Nanobody design against a Bacillaceae HPr domain-containing protein

The binder covers a mostly helical surface of this HPr domain-containing protein: a short loop, the helix that follows it and part of another helix, where hydrophobic side chains lie among charged and polar ones.

Target sequence: MKEIMSANVIILNKFNMKKMLEIYQTAKQFKGSTYLYCRHRAVDAENLPKLVSFLLTLESGSMVKIIAEGEDVSKHLDGIQSICTSDISLMQKSKKHFLNTSETFQI

Starting nanobody: QVQLVESGGGLVQSGDSLRLSCTASGRTFSIDVMGWYRQAPGKRRELVADILNWGDTAYADSVKGRFTISRDNTKDTVYLQMNSLKPEDTAVYYCNAYTLADRAEYWGKGTQVTVSS

Here is the predicted structure of the unmutated complex.
Amino acid sequence: MKEIMSANVIILNKFNMKKMLEIYQTAKQFKGSTYLYCRHRAVDAENLPKLVSFLLTLESGSMVKIIAEGEDVSKHLDGIQSICTSDISLMQKSKKHFLNTSETFQI
Amino acid sequence: QVQLVESGGGLVQSGDSLRLSCTASGRTFSIDVMGWYRQAPGKRRELVADILNWGDTAYADSVKGRFTISRDNTKDTVYLQMNSLKPEDTAVYYCNAYTLADRAEYWGKGTQVTVSS
């Protein structure tokens, strides 16, 4: 069963490059998809050069929405929170939604 | 294992420049991130700048516009050009390297930079 969840975070501090690479690898190993959205920009967390460029442009106070779809999405978002600990606010997670091939949800 | 050796530290006056270098040696796979951290007495170690193997860079706000990081991948060497130095830049500067494949992080022993007024 596919799950979908979003989370909002506020950027508190700039990320170092190590954390950017760890977010990438976490997303790459996740069974599903991970997207980051800020204002008018979106990035697939599995696209390393674009993920780095996206993260480098974030300013303190920016609100970022993370959208995860796949298996065990809440645990996946917790993993990202763990990497970023002091650099982001506590995630404001949405309710979990369940998908099948015939349904579409707004998140 | 990777060993990191810094050089270029010293005592200078406010407004002067210094160039730090750091060379990685030993058994190395591709080093994805190289960078510089610093620690002043009584303060926590903080990022100064880092650079990815394809050239993207990030800087602490306090050094932006004054410091420039660069790297030479053929020599596994990272540089920090420090211009317009201030007494507040006084710290031990540490070279740092990270390899994603092994999730391995390496630190140098540090080099002292002292800026007098």
């Amino acid at each position: 069963m596919k799950e979908i969840m979003s989370a909002n975070v506020i950027i508190l501090n700039k990320f170092n490059m190590k954390k950017m690479l760890e977010i990438y690898q976490t997303a790459k190993q996740f069974k599903g998809s991970t997207y980051l959205y800020c204002r008018h920009r979106a990035v697939d967390a599995e696209n390393l050069p674009k993920l780095v460029s996206f993260l480098l442009t974030l300013e303190s106070g920016s609100m970022v929405k993370i959208i995860a779809e796949g298996e065990d999405v809440s645990k996946h978002l917790d993993g990202i929170q763990s990497i970023c600990t002091s650099d982001i606010s506590l995630m404001q997670k949405s309710k979990k939604h369940f998908l099948n091939t015939s349904e579409t949800f707004q998140i | 294992q990777v060993q990191l050796v810094e050089s270029g530290g010293g005592l200078v006056q406010s407004g002067d420049s210094l160039r730090l270098s750091c060379t990685a040696s030993g058994r190395t796979f591709s080093i994805d991130v190289m960078g510089w951290y610093r620690q002043a007495p009584g303060k926590r170690r903080e990022l100064v700048a880092d650079i990815l193997n394809w050239g993207d860079t990030a800087y602490a706000d306090s050094v932006k516009g004054r410091f420039t990081i660069s790297r030479d991948n053929t020599k596994d060497t990272v540089y920090l050009q420090m211009n317009s130095l201030k007494p507040e830049d006084t710290a031990v500067y540490y070279c740092n390297a990270y390899t994603l494949a092994d999730r391995a992080e390496y630190w140098g022993k540090g080099t002292q930079v002292t800026v007098s007024s």

All structures and binding changes here come from computation, not from experiment. Numbering is sequential along each chain, rather than by an antibody scheme, and every substitution is in the binder.

Step 1. Asn53→Asp/Thr57→Ala alters CDR2, where Asn53 has no stable target contact and Thr57 grazes target Met17 and Leu56. This form is predicted to perform better than the starting design and becomes the running best. Contacts are essentially unchanged, so they neither explain the gain nor show which substitution supplies it.

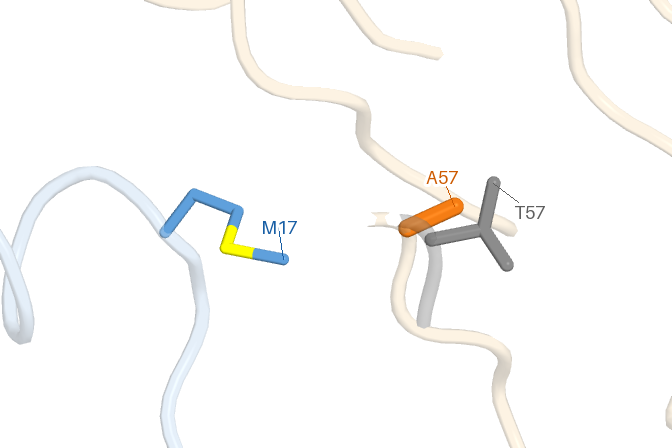
Thr57→Ala beside target Met17, with the old side chain gray, the new one orange and target residues blue. Throughout, dashed lines are the polar contacts of just the one model drawn; some don't hold up in repeat predictions, and the text doesn't count them.

Step 2. Arg103→Lys replaces a CDR3 residue that brushes target Gln25, Thr26 and Gln29. Predicted engagement likely remains steady, and the running best stands. Lys103 skims only Gln25, while binder Glu105 gains packing against target Lys18. This peripheral site appears to accept either long cation.

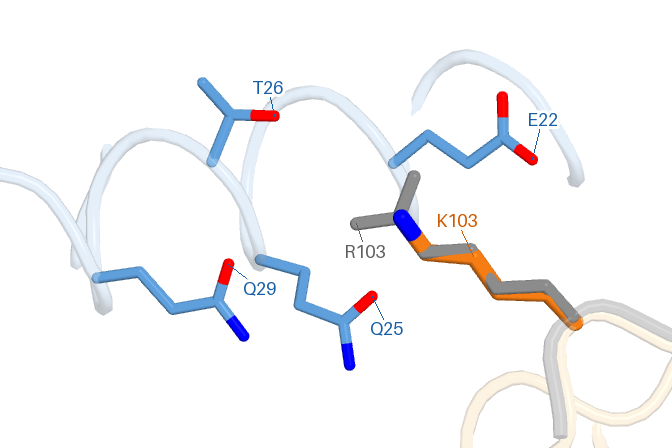
Arg103→Lys with target Glu22, Gln25, Thr26 and Gln29.

Step 3. Ala58→Asn changes a CDR2 residue in light contact with target Met17 and Leu56. With this substitution, predicted binding goes up, and it is carried forward. Asn58 rests against target Lys14 and Leu56 and hydrogen-bonds to the Phe15 backbone. Its amide probably helps by reaching a loop backbone that alanine's methyl cannot bond to.

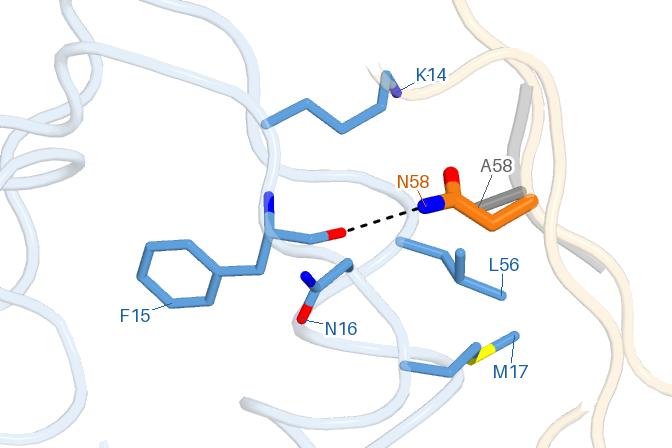
Ala58→Asn with target Lys14, Phe15, Met17 and Leu56.

Step 4. Leu52→Lys/Tyr98→Asp changes CDR2's Leu52, which lies against target Met17, Leu21 and Val52, and CDR3's Tyr98, which lies against target Lys18 and Glu22 and hydrogen-bonds to the latter. Predicted affinity goes down sharply, and the pair is dropped. The variant cannot be placed reliably. A charge in the hydrophobic patch or an acid beside Glu22 could each be responsible.

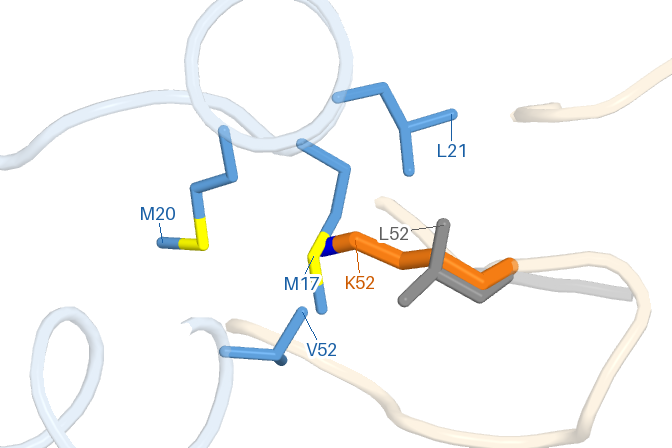
Leu52→Lys overlaid on the earlier pose, with target Met17, Met20, Leu21 and Val52.

Step 5. Asp56→Ser/Tyr98→Arg replaces a CDR2 residue grazing target Met17 and Val52, along with the ring against target Lys18 and Glu22. The pair seems strongly unfavorable to predicted binding and is discarded. No dependable pose emerges. Losing the ring and putting a cation near Lys18 is a plausible cause, though the serine may contribute.

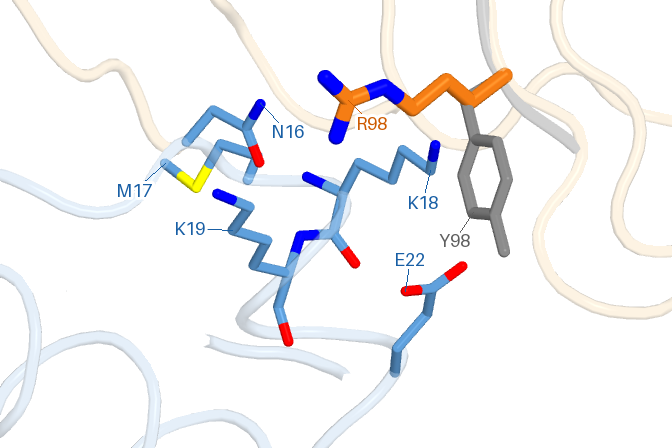
Tyr98→Arg overlaid on the earlier pose, with target Lys18, Lys19 and Glu22.

Step 6. Leu100→Phe enlarges a CDR3 side chain seated against target Leu21 and Gln25. This form is predicted to perform far worse than the running best. Phe100 keeps only Gln25; binder Asp32 also loses target Leu21, and binder Tyr98 its packing against Glu22. The rigid ring probably fits this stretch of helix less well than leucine.

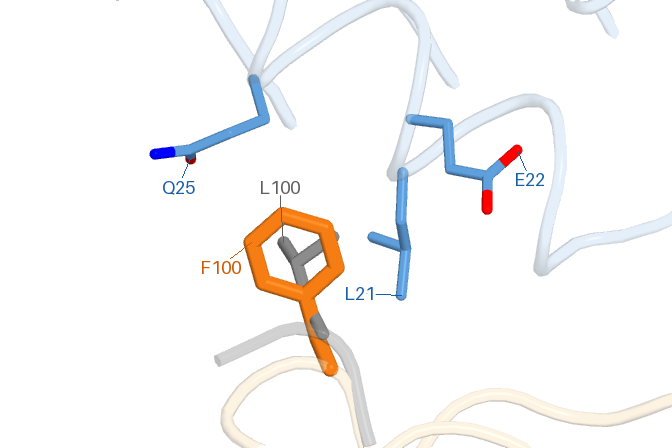
Leu100→Phe with target Leu21, Glu22 and Gln25.

Step 7. Asp56→Ala/Asn58→Lys changes the acid skimming target Met17 and Val52 and the amide bonded to the target's Phe15 backbone. Predicted engagement likely fades, so neither is kept. Ala56 remains marginal, and Lys58 lies along target Lys14, Phe15 and Leu56 without the hydrogen bond. That loss and the like charge near Lys14 may outweigh binder Trp54's new contact with target Val52.

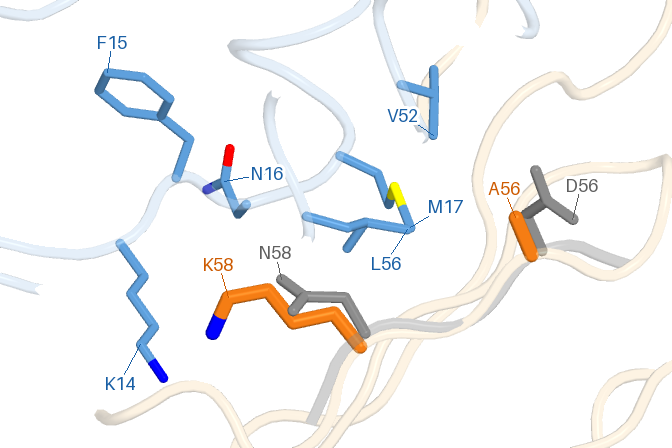
Asp56→Ala/Asn58→Lys with target Lys14, Phe15, Met17, Val52 and Leu56.

Step 8. Tyr98→Trp enlarges the ring that meets target Lys18 and Glu22. With this substitution, predicted binding goes down steeply, and tyrosine stays. Trp98 also reaches target Leu21, but its hydrogen bond to Glu22 is gone, as is that from binder framework Tyr37 to target Asn16. The bulkier indole may push the binder out of register.

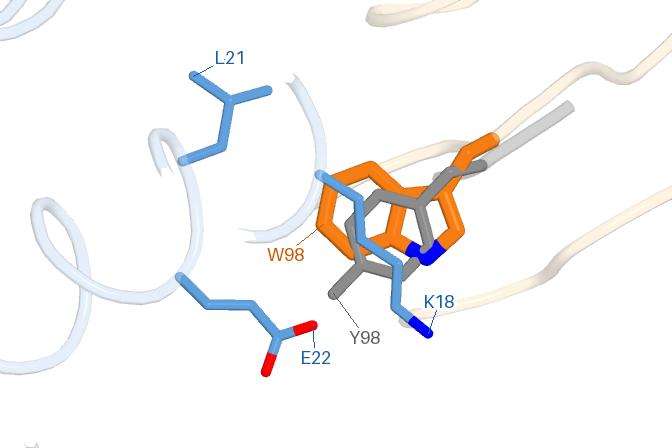
Tyr98→Trp with target Lys18, Leu21 and Glu22.

Step 9. Ala57→Phe/Leu100→Tyr replaces the alanine brushing target Met17 and Leu56 and the leucine against target Leu21 and Gln25. Predicted affinity goes down substantially, and both are set aside. Phe57 remains peripheral; Tyr100 hydrogen-bonds to target Gln29 but leaves Leu21. Binder Leu52 also loses Leu21, and binder Asn58 its backbone bond. This echoes step 6, suggesting that a ring at 100 unsettles the interface, although Phe57 may share the blame.

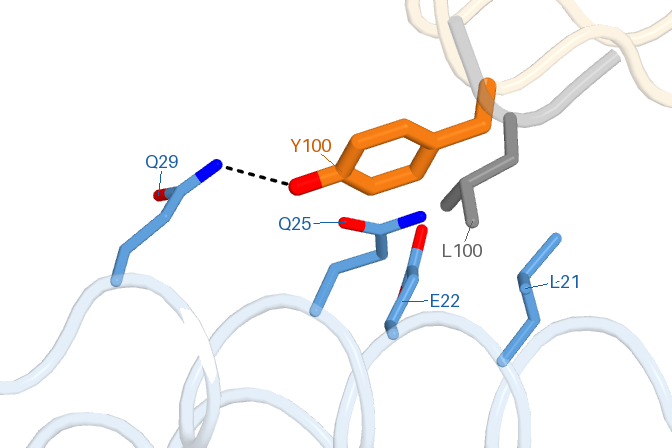
Leu100→Tyr with target Leu21, Glu22, Gln25 and Gln29.

Step 10. Asp50→Ser/Tyr59→Gln alters CDR2, where Asp50 sits against target Asn16 and Met17 and hydrogen-bonds to the Met17 backbone, and Tyr59 grazes target Lys14. The pair appears highly unfavorable to predicted binding and is rejected. Its placement is uncertain. Serine may be too short to keep the backbone bond, but its effect is not isolated.

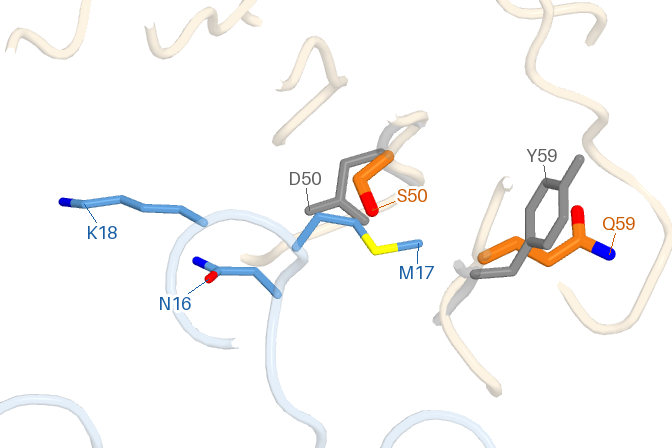
Asp50→Ser/Tyr59→Gln overlaid on the earlier pose, with target Asn16, Met17 and Lys18.

Step 11. Val33→Ala/Asp56→Val changes a CDR1 residue pressed against target Met17 and Leu21 and the acid skimming target Met17 and Val52. This form is predicted to outperform the running best and replaces it. Ala33 makes only light contact, and Val56 now also brushes target Leu56. Binder Tyr98 gains packing against target Leu21 as binder Asp32 loses it. Extra room at 33, or a nonpolar group at 56 beside hydrophobic residues, could explain the gain.

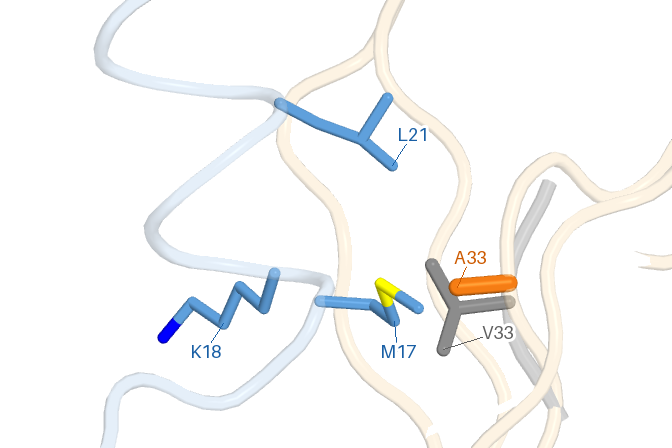
Val33→Ala with target Met17, Lys18 and Leu21.

Step 12. Tyr98→Phe removes the hydroxyl from a ring that contacts target Lys18, Leu21 and Glu22 and hydrogen-bonds to Glu22. Predicted engagement likely holds steady, and tyrosine is retained. Phe98 preserves the packing without the bond. Binder Leu100 and Arg103 gain hydrogen bonds to target Gln25, while binder Glu105 loses its salt bridge to Lys18. The ring seems to matter more than its hydroxyl.

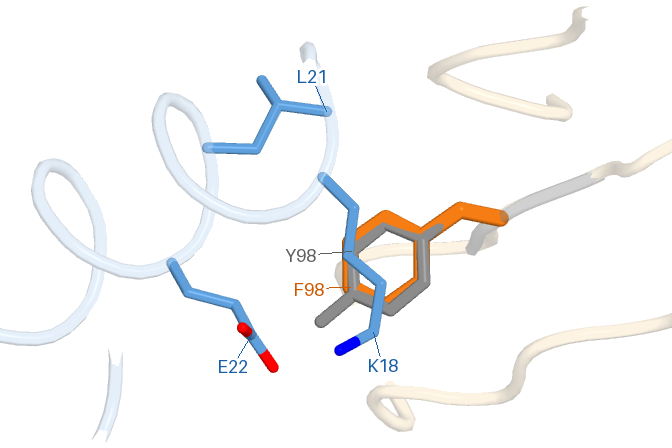
Tyr98→Phe with target Lys18, Leu21 and Glu22.

Step 13. Ala33→Ile/Val56→Asn replaces residues in light contact with target Met17 and, respectively, Leu21 or Val52 and Leu56. With these substitutions, predicted binding drops sharply, so the running best is unchanged. No trustworthy pose is found. Crowding at 33 or renewed polarity at 56 would fit step 11, but the two cannot be separated.

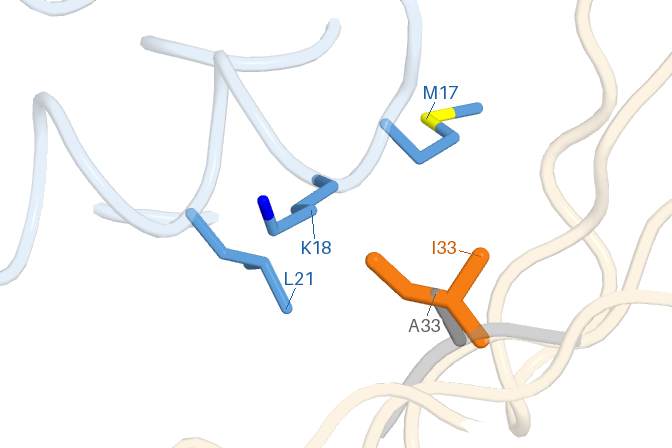
Ala33→Ile with target Met17, Lys18 and Leu21.

Step 14. Asp50→Arg/Leu100→Ile changes the acid bonded to the target's Met17 backbone and the leucine now resting on target Leu21, Glu22, Tyr24 and Gln25. Predicted affinity goes down steeply, and neither is adopted. The binding geometry is unresolved. Arginine is long and cannot accept a hydrogen bond as aspartate does, which may suffice; isoleucine's own effect is unknown.

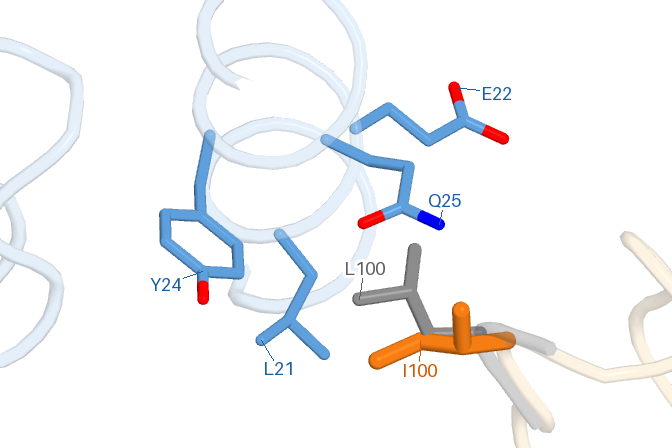
Leu100→Ile overlaid on the earlier pose, with target Leu21, Glu22, Tyr24 and Gln25.

Step 15. Leu52→Phe enlarges the side chain nestled among target Met17, Leu21 and Val52. It seems strongly unfavorable to predicted binding, and leucine stays. Phe52 keeps those contacts and adds target Met20, but binder Asp50 loses its packing against Asn16 and binder Asn58 its bond to Phe15. The extra bulk probably levers CDR2 away from the target's loop.

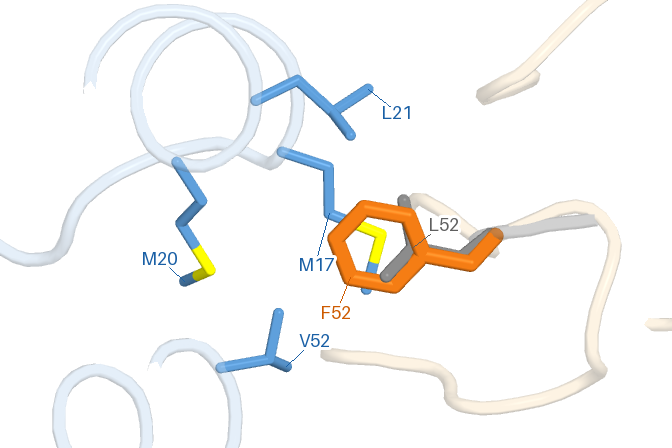
Leu52→Phe with target Met17, Met20, Leu21 and Val52.

Step 16. Trp54→Gly/Tyr98→His replaces the CDR2 indole against target Leu48 and the ring across target Lys18, Leu21 and Glu22. This form is predicted to perform far worse than the running best. The variant has no reliable placement. Glycine gives up the side chain covering Leu48, and histidine is smaller and more polar than tyrosine; either could be costly.

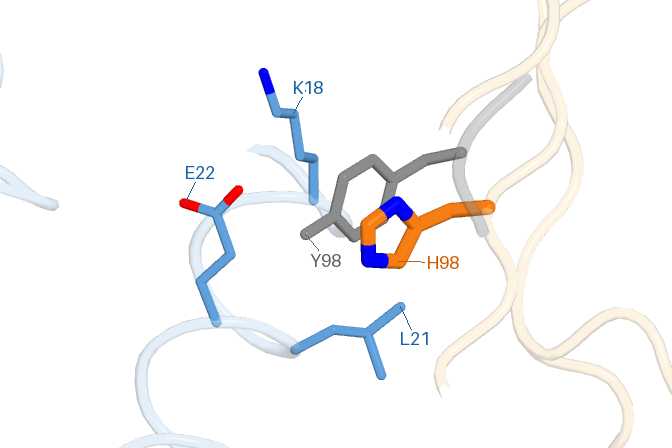
Tyr98→His with target Lys18, Leu21 and Glu22.

Step 17. Asp50→Leu puts a nonpolar group of similar size where the acid meets target Asn16 and the Met17 backbone. Predicted engagement likely fades severely, and aspartate is retained. Although the pose is indeterminate, this substitution isolates position 50. The exposed backbone near the start of the target's helix probably needs a short hydrogen-bond acceptor, consistent with steps 10 and 14.

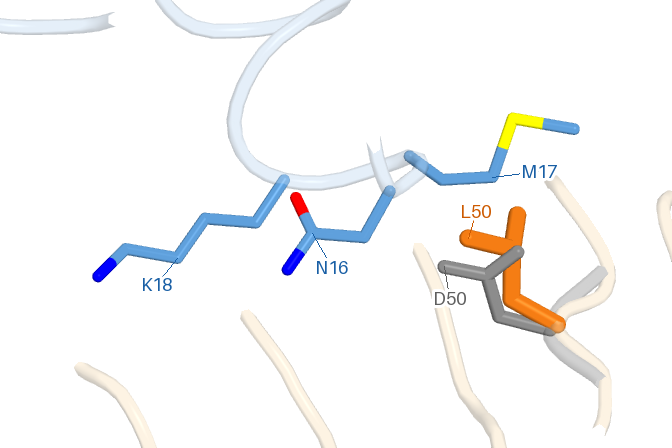
Asp50→Leu overlaid on the earlier pose, with target Asn16, Met17 and Lys18.

Step 18. Tyr59→Trp/Leu100→Phe changes the ring grazing target Lys14 and the leucine spanning target Leu21, Glu22, Tyr24 and Gln25. With this pair, predicted binding goes down, and it is not kept. Trp59 stays marginal, Phe100 holds only Tyr24 and Gln25, and binder Tyr98 loses Glu22, though binder Arg103 gains a hydrogen bond to Gln25. Again a ring at 100 misses Leu21, a likely contributor.

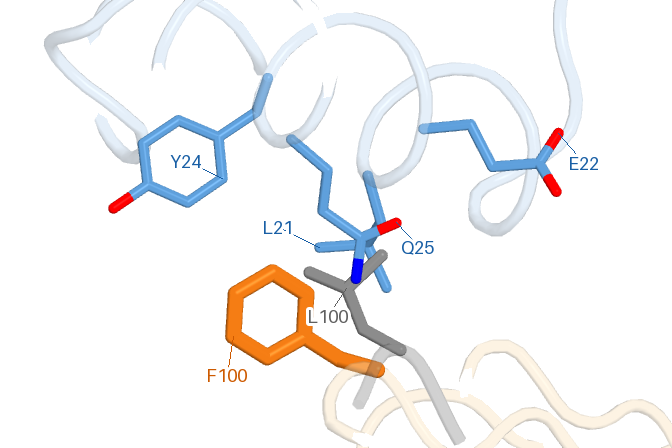
Leu100→Phe with target Leu21, Glu22, Tyr24 and Gln25.

Step 19. Asp32→Gln lengthens and neutralizes a CDR1 residue that brushes target Leu21. Predicted affinity holds steady, so the running best stands. Gln32 sits more firmly against Leu21, and binder Trp54 reaches target Val52, but these added contacts apparently contribute little.

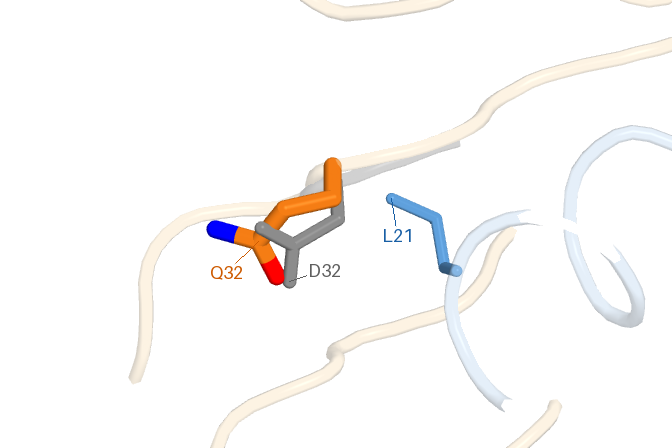
Asp32→Gln beside target Leu21.

The best design overall comes from step 11 and carries Val33→Ala/Asn53→Asp/Asp56→Val/Thr57→Ala/Ala58→Asn. It is predicted to bind far better than the start, with a confidently modelled interface.

Final nanobody: QVQLVESGGGLVQSGDSLRLSCTASGRTFSIDAMGWYRQAPGKRRELVADILDWGVANYADSVKGRFTISRDNTKDTVYLQMNSLKPEDTAVYYCNAYTLADRAEYWGKGTQVTVSS

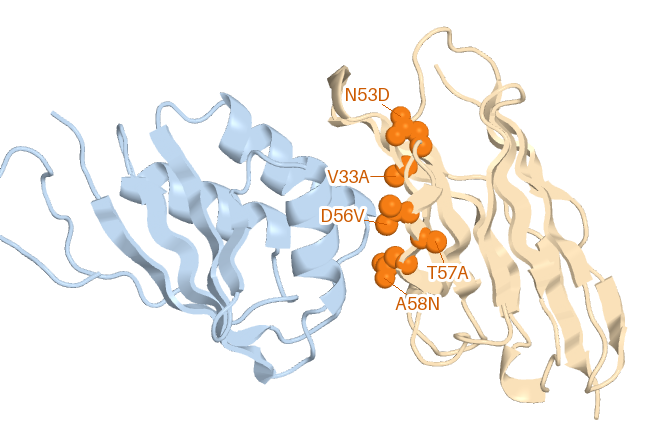
The final complex, with the target pale blue, the binder pale orange and side chains that differ from the start as orange spheres.

Along the target's loop and the start of its helix, the predictions favor short polar partners: binder Asp50 for the Met17 backbone and Asn58 for the Phe15 backbone, with framework Tyr37 and Leu47 meeting target Asn16. Over the hydrophobic patch and adjoining helix, they favor leucine at binder positions 52 and 100 and a six-membered ring, tyrosine or phenylalanine, at 98. Binder Trp54 covers target Leu48 and Glu105 pairs with target Lys18, though neither is tested alone. Ala33 and Val56 are favored as a pair, as are Asp53 and Ala57, while positions 32 and 103 tolerate the substitutions tried.

The predictions argue against rings at 52 or 100, tryptophan at 98 and replacing Asp50. They also caution against charges at 52 or 98 and lysine at 58, though that evidence comes from paired substitutions. On this surface, they favor side chains that fit while preserving the bonds to the target's loop over larger ones that reach further.